Student: The target is a HAD family hydrolase.

Target sequence: MDKFQSLPDNLPKVERMRPEIEAIFIDLGNTMRVLVKDEAHQSQARKKIAELVGSQESPEELCQRIDEGYKTYRKWAFQTMIEAPESELWSRWLLPEYPAEQLAPIAAELTYQFRQSNGRRELQKDARQVVVELDRRGYRLGIISNVISSKEIPDWLEADGFSPYFKSVILSSLLGRRKPDPEVYWEAARRIGVVPEKCVYVGDNPARDVVGTRDAGFGMIILLMNAQALAKDPPKGETMPDLIIHGFSELLDVFPGR

Starting nanobody: QVQLQESGGGTVQPGGSLKLSCSAAPEIPSDRSTRGWFRQAPGQEREFVAGIIPKFDLTYYADSVKGRFTISRDNAMNAVYLQMNSVKAEDTAVYYCAAVLILIRTPEEELFDYWGQGTQVTVSS

Predicted complex (target, then binder):
């Protein structure tokens, strides 16, 4: 009896090796949502981009140049861990031949349409039920995502009824910084009101989602990776998470309740 | 040297119960491994039965055994167990314990690196 009463609070019992988790942060891409090819959706987005800038080029030719500029931007953003403001993204990287004064007032709409030109986003199977159930179980939920569009995710959360469930939403386009910078995770934890050691991050990418989260001191790091993703990019060494799961609904097995 | 050792197999009547044990050598520590039970009936491919990540006491089951079988662990003994209740004739098989040194919730046998020699379970009236 007294043996268990004398144990310090910071010495977990064997059967409680899992940290006490209060907050769960979820990535969007390849975690909560998937990109689906939809030619009509993508073609409409490309046409909208050409209309917005007044281009005489075909939408496809214009967007091919934008895609090439984006590849260069991604290398810079990865190296610096900075997410550029949308106006700078367009005037410096994506359409530098256009006047910055023309691009700045339409940059948010251009960025939204550029995202649509890559495909349509759909929820993972059962994602809504999982989010609702984790909330019912008493976990505080948040989002941490690298996304160039400032309006896409806030508009989607509101339109799809997710706003009541996510208490902290960190988007690189709004913060100006990207994963794996630990500042991203510290800001997320601060906004949700939970110390990092009681926070979980659920991502999909060993290099991007593990090291920064560990540097930030999160209590648990989960990667959602199916067999194909594991074969392509196996976690190892510093990129090894605390747990790998194959499907989003498996979070309900991991987090039974507060 | 034997890294995983099953025990507890035998004959049991339909509707009865049986408990299988699997002890692991120190190179398969419970805090860094995923453990599983698989089974193979004559003429059948080996199939997943139940899994556990002992560090988290996280358990998962094949649909065919949910509600009847329970996987558990004893971390001090570096052991996992399979409690088989309400057994059926189709539960007759050689039962293998397996392990991998990754904390992963998986039913896929290809991801398990360590295997025991198996223990026979026979459900017979």
């Amino acid at each position: 009896m007294d043996k268990f009463q004398s144990l310090p609070d910071n010495l977990p019992k064997v059967e409680r090796m899992r940290p006490e988790i209060e907050a769960i942060f979820i990535d969007l891409g390849n975690t909560m949502r998937v990109l689906v090819k939809d030619e009509a959706h993508q073609s409409q987005a490309r046409k909208k981009i050409a209309e917005l800038v007044g281009s005489q080029e075909s939408p496809e030719e214009l967007c091919q140049r934008i895609d090439e500029g984006y590849k260069t931007y991604r290398k810079w953003a990865f190296q610096t861990m900075i997410e550029a403001p949308e106006s700078e993204l367009w005037s410096r990287w994506l359409l530098p031949e256009y006047p910055a004064e023309q691009l700045a007032p339409i940059a948010a709409e251009l960025t939204y349409q550029f995202r649509q030109s890559n495909g349509r986003r759909e929820l993972q199977k059962d994602a809504r039920q999982v989010v609702v159930e984790l909330d019912r179980r008493g976990y505080r939920l948040g989002i941490i995502s690298n996304v160039i569009s400032s309006k896409e995710i806030p508009d989607w959360l509101e339109a799809d009824g997710f706003s009541p469930y996510f208490k902290s939403v960190i988007l690189s386009s709004l913060l100006g910084r990207r994963k794996p910078d630990p500042e991203v995770y510290w800001e997320a934890a601060r906004r949700i009101g939970v110390v990092p050691e009681k926070c979980v991050y659920v991502g999909d990418n060993p290099a991007r989602d593990v090291v920064g989260t560990r540097d930030a001191g999160f209590g648990m790091i989960i990667l959602l990776m199916n067999a194909q993703a594991l074969a392509k990019d196996p976690p190892k060494g510093e990129t090894m998470p605390d747990l790998i799961i194959h499907g989003f609904s498996e979070l309900l097995d991991v987090f039974p309740g507060r | 040297q034997v890294q995983l050792q099953e025990s507890g197999g035998g004959t049991v009547q339909p509707g009865g119960s049986l408990k299988l044990s699997c002890s692991a050598a120190p190179e398969i520590p419970s805090d860094r491994s995923t453990r599983g039970w698989f089974r193979q009936a004559p003429g059948q491919e080996r199939e997943f039965v139940a899994g556990i990540i002992p560090k988290f006491d996280l358990t998962y089951y094949a649909d065919s055994v949910k509600g009847r079988f329970t996987i558990s662990r004893d971390n001090a003994m570096n052991a996992v167990y399979l409690q088989m209740n309400s057994v059926k004739a189709e539960d007759t098989a050689v039962y293998y314990c397996a392990a991998v040194l990754i904390l992963i919730r998986t039913p896929e046998e290809e991801l398990f690196d360590y295997w025991g020699q198996g223990t026979q379970v026979t459900v017979s009236s």

All structures and binding outcomes here are computed predictions, not measurements.

Numbering each chain sequentially, the first edit is K55F, in the binder's CDR2. What happens?

Tutor: It ranks about the same, so the starting design remains our reference, the best so far. Lys55 only grazes the target's Met17 and Arg18, whereas Phe55 rests against both and against Arg16. The binder shifts, bringing its Leu58 onto target Leu243 and Asp253, yet the added contact brings no predicted advantage.

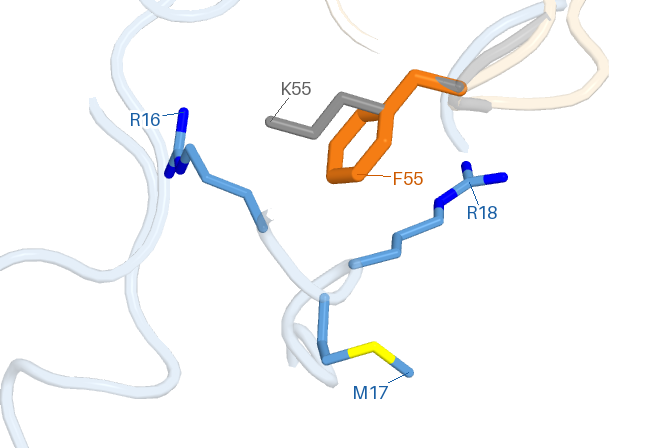
K55F beside target Arg16, Met17 and Arg18, with the old side chain gray, the new one orange and target residues blue. These views use one predicted model apiece and draw its polar contacts as dashes; the text follows the consensus of the predictions, so the two can differ.

Student: What about I104W, in CDR3?

Tutor: That is a large predicted loss. Ile104 sits against target Ile244, but with tryptophan the binder has no reliable placement. The bulky ring probably doesn't fit.

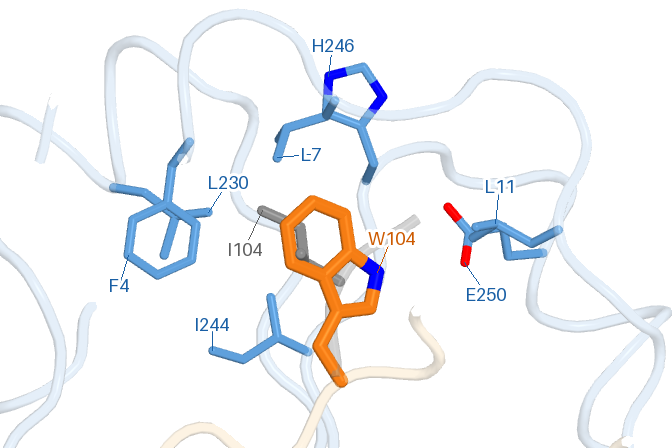
I104W with target residues including Leu230, Ile244 and His246.

Student: And R105L, next door?

Tutor: It ranks worse. Arg105 forms salt bridges with the target's Glu250 and Asp253. Leucine keeps the backbone hydrogen bond to target Ile244, adds one to His246 and packs against Ile245 and Glu250, but cannot pair with the acids. That likely outweighs the gains, though the binder's Thr106 also loses its hydrogen bond to His246.

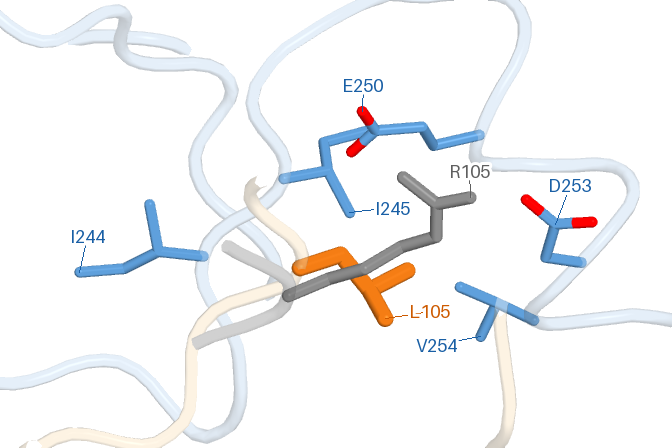
R105L near target Ile244, Ile245, Glu250 and Asp253.

Student: How does F56W fare in CDR2?

Tutor: It is predicted to bind better and becomes the reference. Phe56 lies against target Arg18 and Met220. In a shifted pose, Trp56 keeps both, reaches Pro19 and hydrogen-bonds through its backbone to Arg18. Its ring NH, which phenylalanine lacks, also bonds to the backbone of target Asp242. A broader ring with a polar anchor plausibly explains the gain.

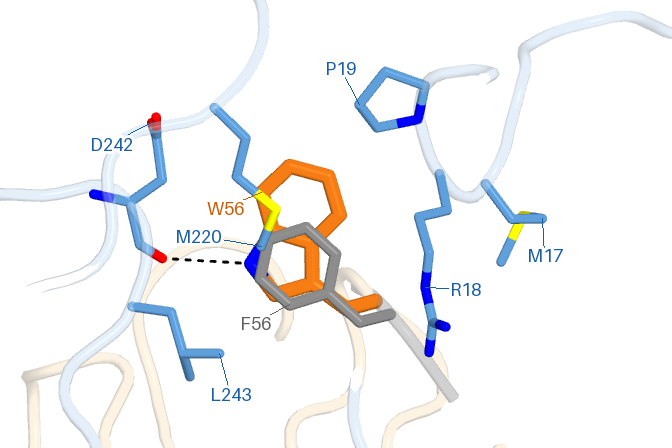
F56W among target Arg18, Pro19, Met220 and Asp242.

Student: Keeping Trp56, what does I104S do?

Tutor: The design ranks far worse, with no dependable pose. In the reference, Ile104 contacts target Ile244 and His246, and small, polar serine presumably cannot replace that hydrophobic packing.

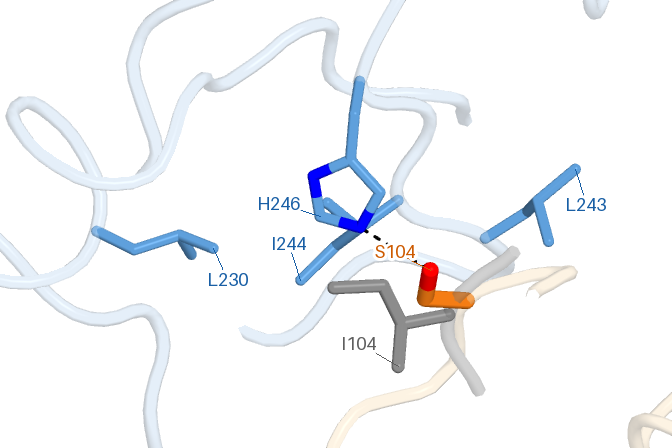
I104S beside target Leu230, Ile244 and His246.

Student: What comes of L103K, also in CDR3?

Tutor: A large predicted loss. Leu103 leans on target Asp242 and pairs backbone to backbone with Ile244, on a target strand. Lysine might seem to suit the aspartate, but no convincing complex emerges. Perhaps leucine's packing holds the loop in place for the backbone pairing.

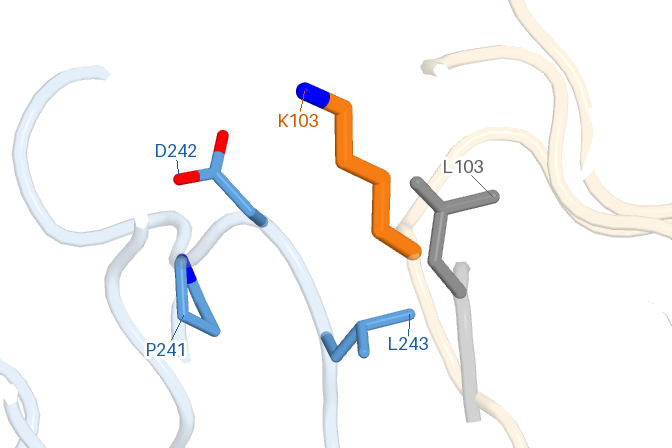
L103K next to target Pro241, Asp242 and Leu243.

Student: How does R105H compare?

Tutor: It comes out about level, so Arg105 stays. Histidine preserves the backbone bond to target Ile244 and replaces the salt bridges to Glu250 and Asp253 with hydrogen bonds. Taken with leucine's result, this suggests that polar bonding to the acids matters more than a full positive charge.

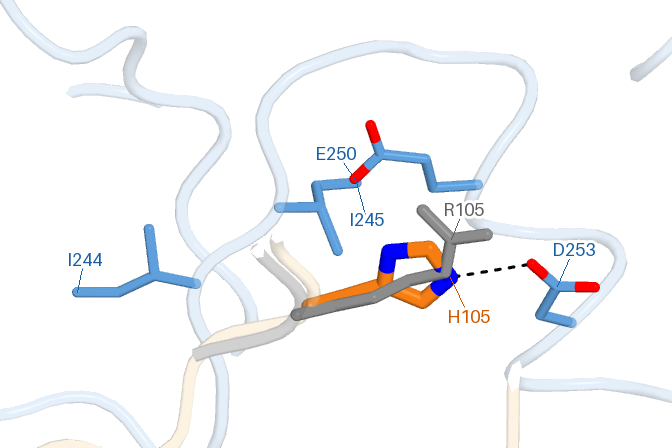
R105H with target Ile244, Ile245, Glu250 and Asp253.

Student: And T106D, further along CDR3?

Tutor: It is predicted to bind far worse. Both threonine and aspartate touch and hydrogen-bond to target His246, so that contact doesn't explain it. The pose moves, and the binder's Arg105 stops packing against target Glu250. A new negative charge may be unwelcome near the target's acids.

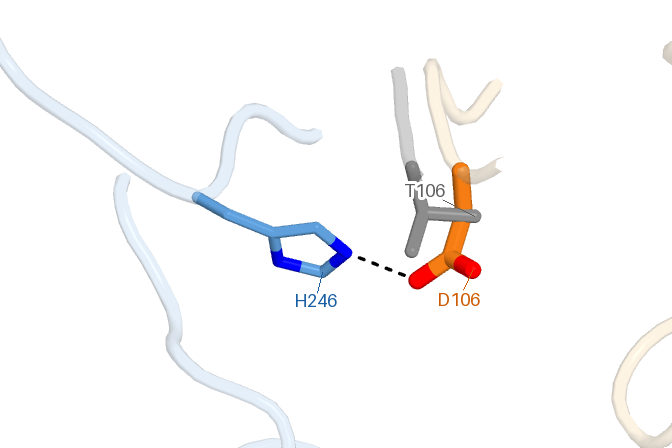
T106D beside target His246.

Student: Back in CDR2, what about I53Y?

Tutor: This design ranks far worse and cannot be placed with confidence. Ile53 only brushes target Leu243, so lost contact explains little. Tyrosine may crowd the interface or disturb its own loop.

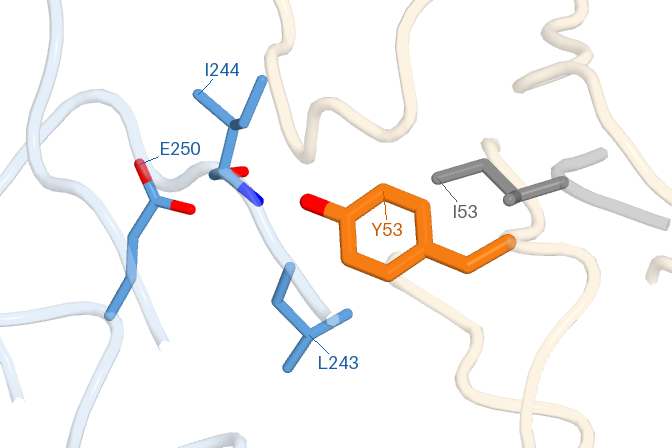
I53Y near target Leu243, Ile244 and Glu250.

Student: What does L101K do in CDR3?

Tutor: It gives a predicted gain, and Lys101 joins Trp56 in the reference. Neither leucine nor lysine makes lasting contact with the target, so the contacts offer no explanation. Lysine might suit an exposed position better or weakly attract the target's acids from a distance.

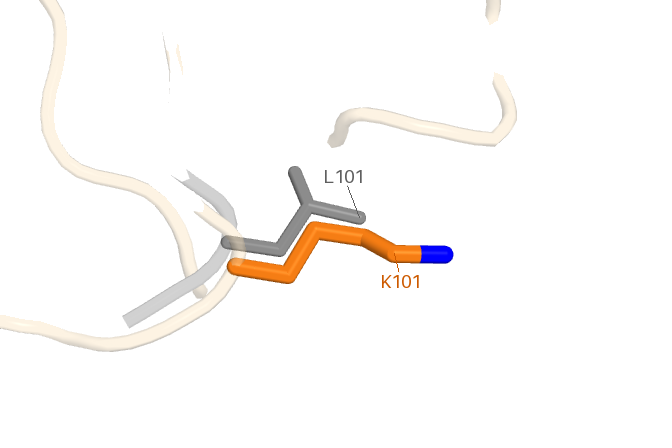
L101K, with no target residue close enough to draw.

Student: And I104V on that reference?

Tutor: It ranks better and is carried forward. Ile104 touches target Ile244 and His246; valine, a carbon smaller, keeps Ile244 and trades His246 for Leu230. The binder resettles, and its Leu111 gains contact with Ala227 and Ala231 on a target helix. Given the tryptophan and serine results, this position seems to favor a compact hydrophobic side chain.

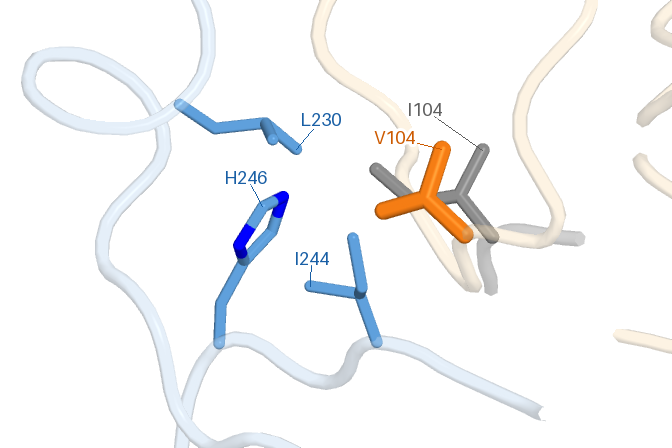
I104V among target Leu230, Ile244 and His246.

Student: What happens with L111V, later in CDR3?

Tutor: The predicted loss is large. Leu111 nestles against target Ala227, Leu230 and Ala231, while valine, in an altered pose, only skims Ala227, Leu230 and His246. It appears too short to reach the helix properly.

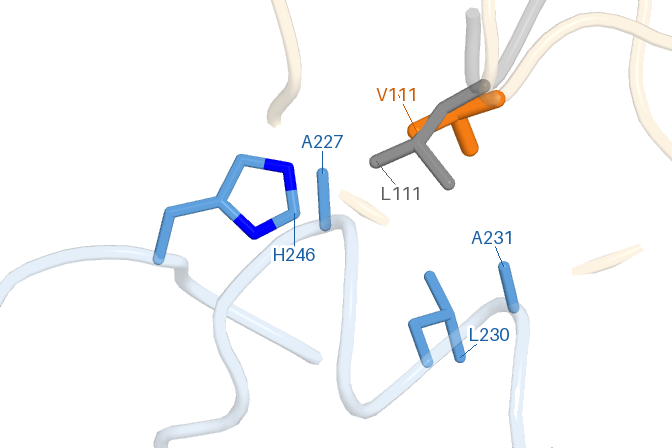
L111V near target Ala227, Leu230, Ala231 and His246.

Student: How about L58R, in CDR2?

Tutor: It is predicted to bind far worse, and no trustworthy pose remains. Leu58 covers target Leu243 and Val254, a hydrophobic patch that probably suits a long, charged side chain poorly.

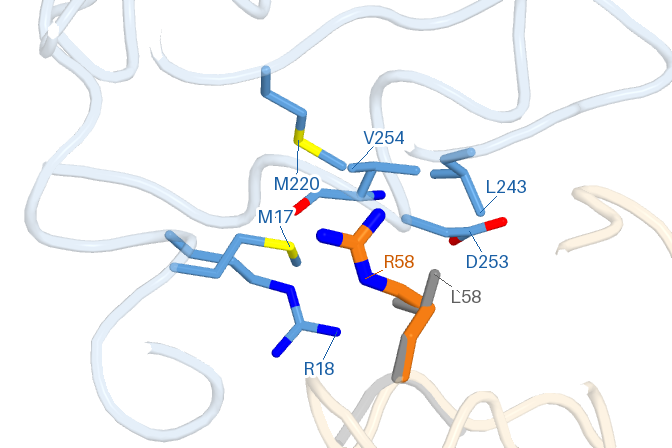
L58R laid onto the reference pose, with target residues including Leu243, Asp253 and Val254.

Student: What does L111I give?

Tutor: It ranks far worse. Isoleucine retains target Ala227 and Leu230 but loses Ala231, and as the pose shifts, the binder's Trp56 comes off target Met220. Isoleucine matches leucine in size but, like valine, branches next to the backbone, so shape seems to matter here.

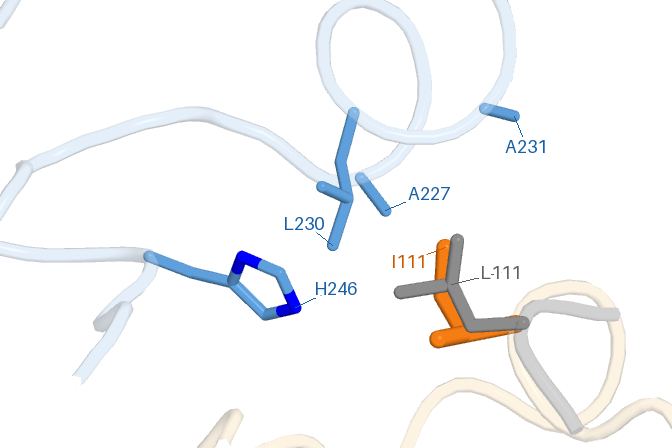
L111I beside target Ala227, Leu230, Ala231 and His246.

Student: And L58K?

Tutor: A large predicted loss, with the binder's placement uncertain. As with arginine, the likely cost is putting a charge where leucine meets target Leu243 and Val254, despite the acids nearby.

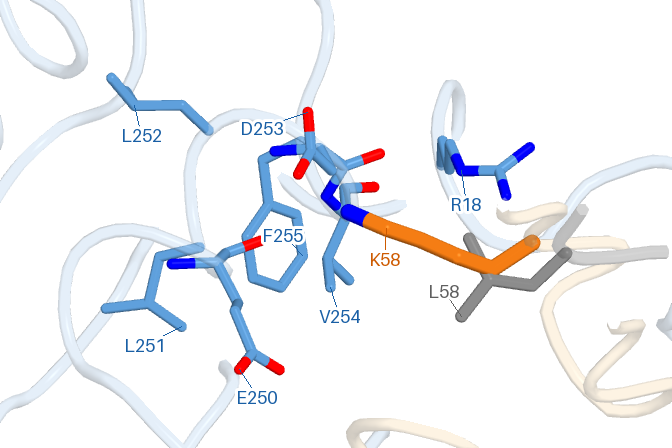
L58K laid onto the reference pose, near target Arg18, Glu250, Asp253 and Val254.

Student: What about L58Y?

Tutor: It too ranks far worse and yields no reliable complex. Tyrosine is uncharged, so charge cannot be the whole story. The patch formed by target Leu243 and Val254 seems to need leucine's modest size as well as its nonpolar surface.

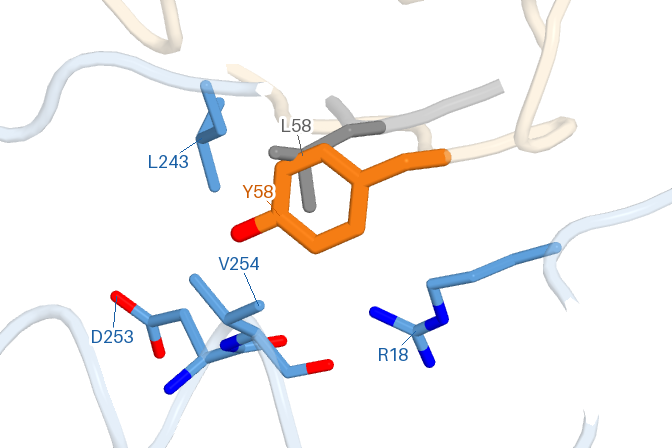
L58Y with target Arg18, Leu243, Asp253 and Val254.

Student: Which design is best overall?

Tutor: F56W/L101K/I104V, which is predicted to bind far better than the start, with a confidently modelled interface.

Its sequence: QVQLQESGGGTVQPGGSLKLSCSAAPEIPSDRSTRGWFRQAPGQEREFVAGIIPKWDLTYYADSVKGRFTISRDNAMNAVYLQMNSVKAEDTAVYYCAAVKILVRTPEEELFDYWGQGTQVTVSS

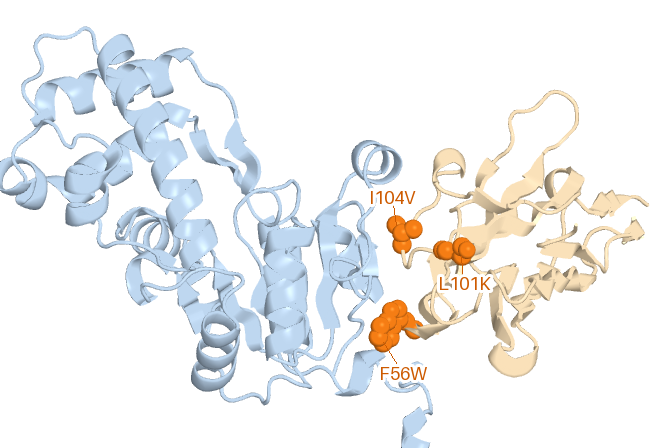
The final complex, with the target pale blue, the binder pale orange and the F56W/L101K/I104V side chains as orange spheres.

Student: So what does this target want from a binder?

Tutor: The predictions favor a CDR3 whose backbone, at Leu103 and Arg105, pairs with target Ile244, supported by hydrophobic packing from the binder's Ile102, Leu103 and compact Val104. Position 105 does best with a polar partner for target Glu250 and Asp253, either arginine or histidine, while neutral Thr106 bonds to target His246. Around this core, the binder's Trp56 lies on Met220 and bonds to the Asp242 backbone, its Leu58 covers Leu243 and Val254, and its Leu111 fits against Ala227, Leu230 and Ala231. Lysine is favored at binder position 101, for unclear reasons.

On the binder, the predictions argue against large rings at 53, 58 and 104, positive charge at 58 and 103, serine at 104, leucine at 105, aspartate at 106, and branching next to the backbone at 111.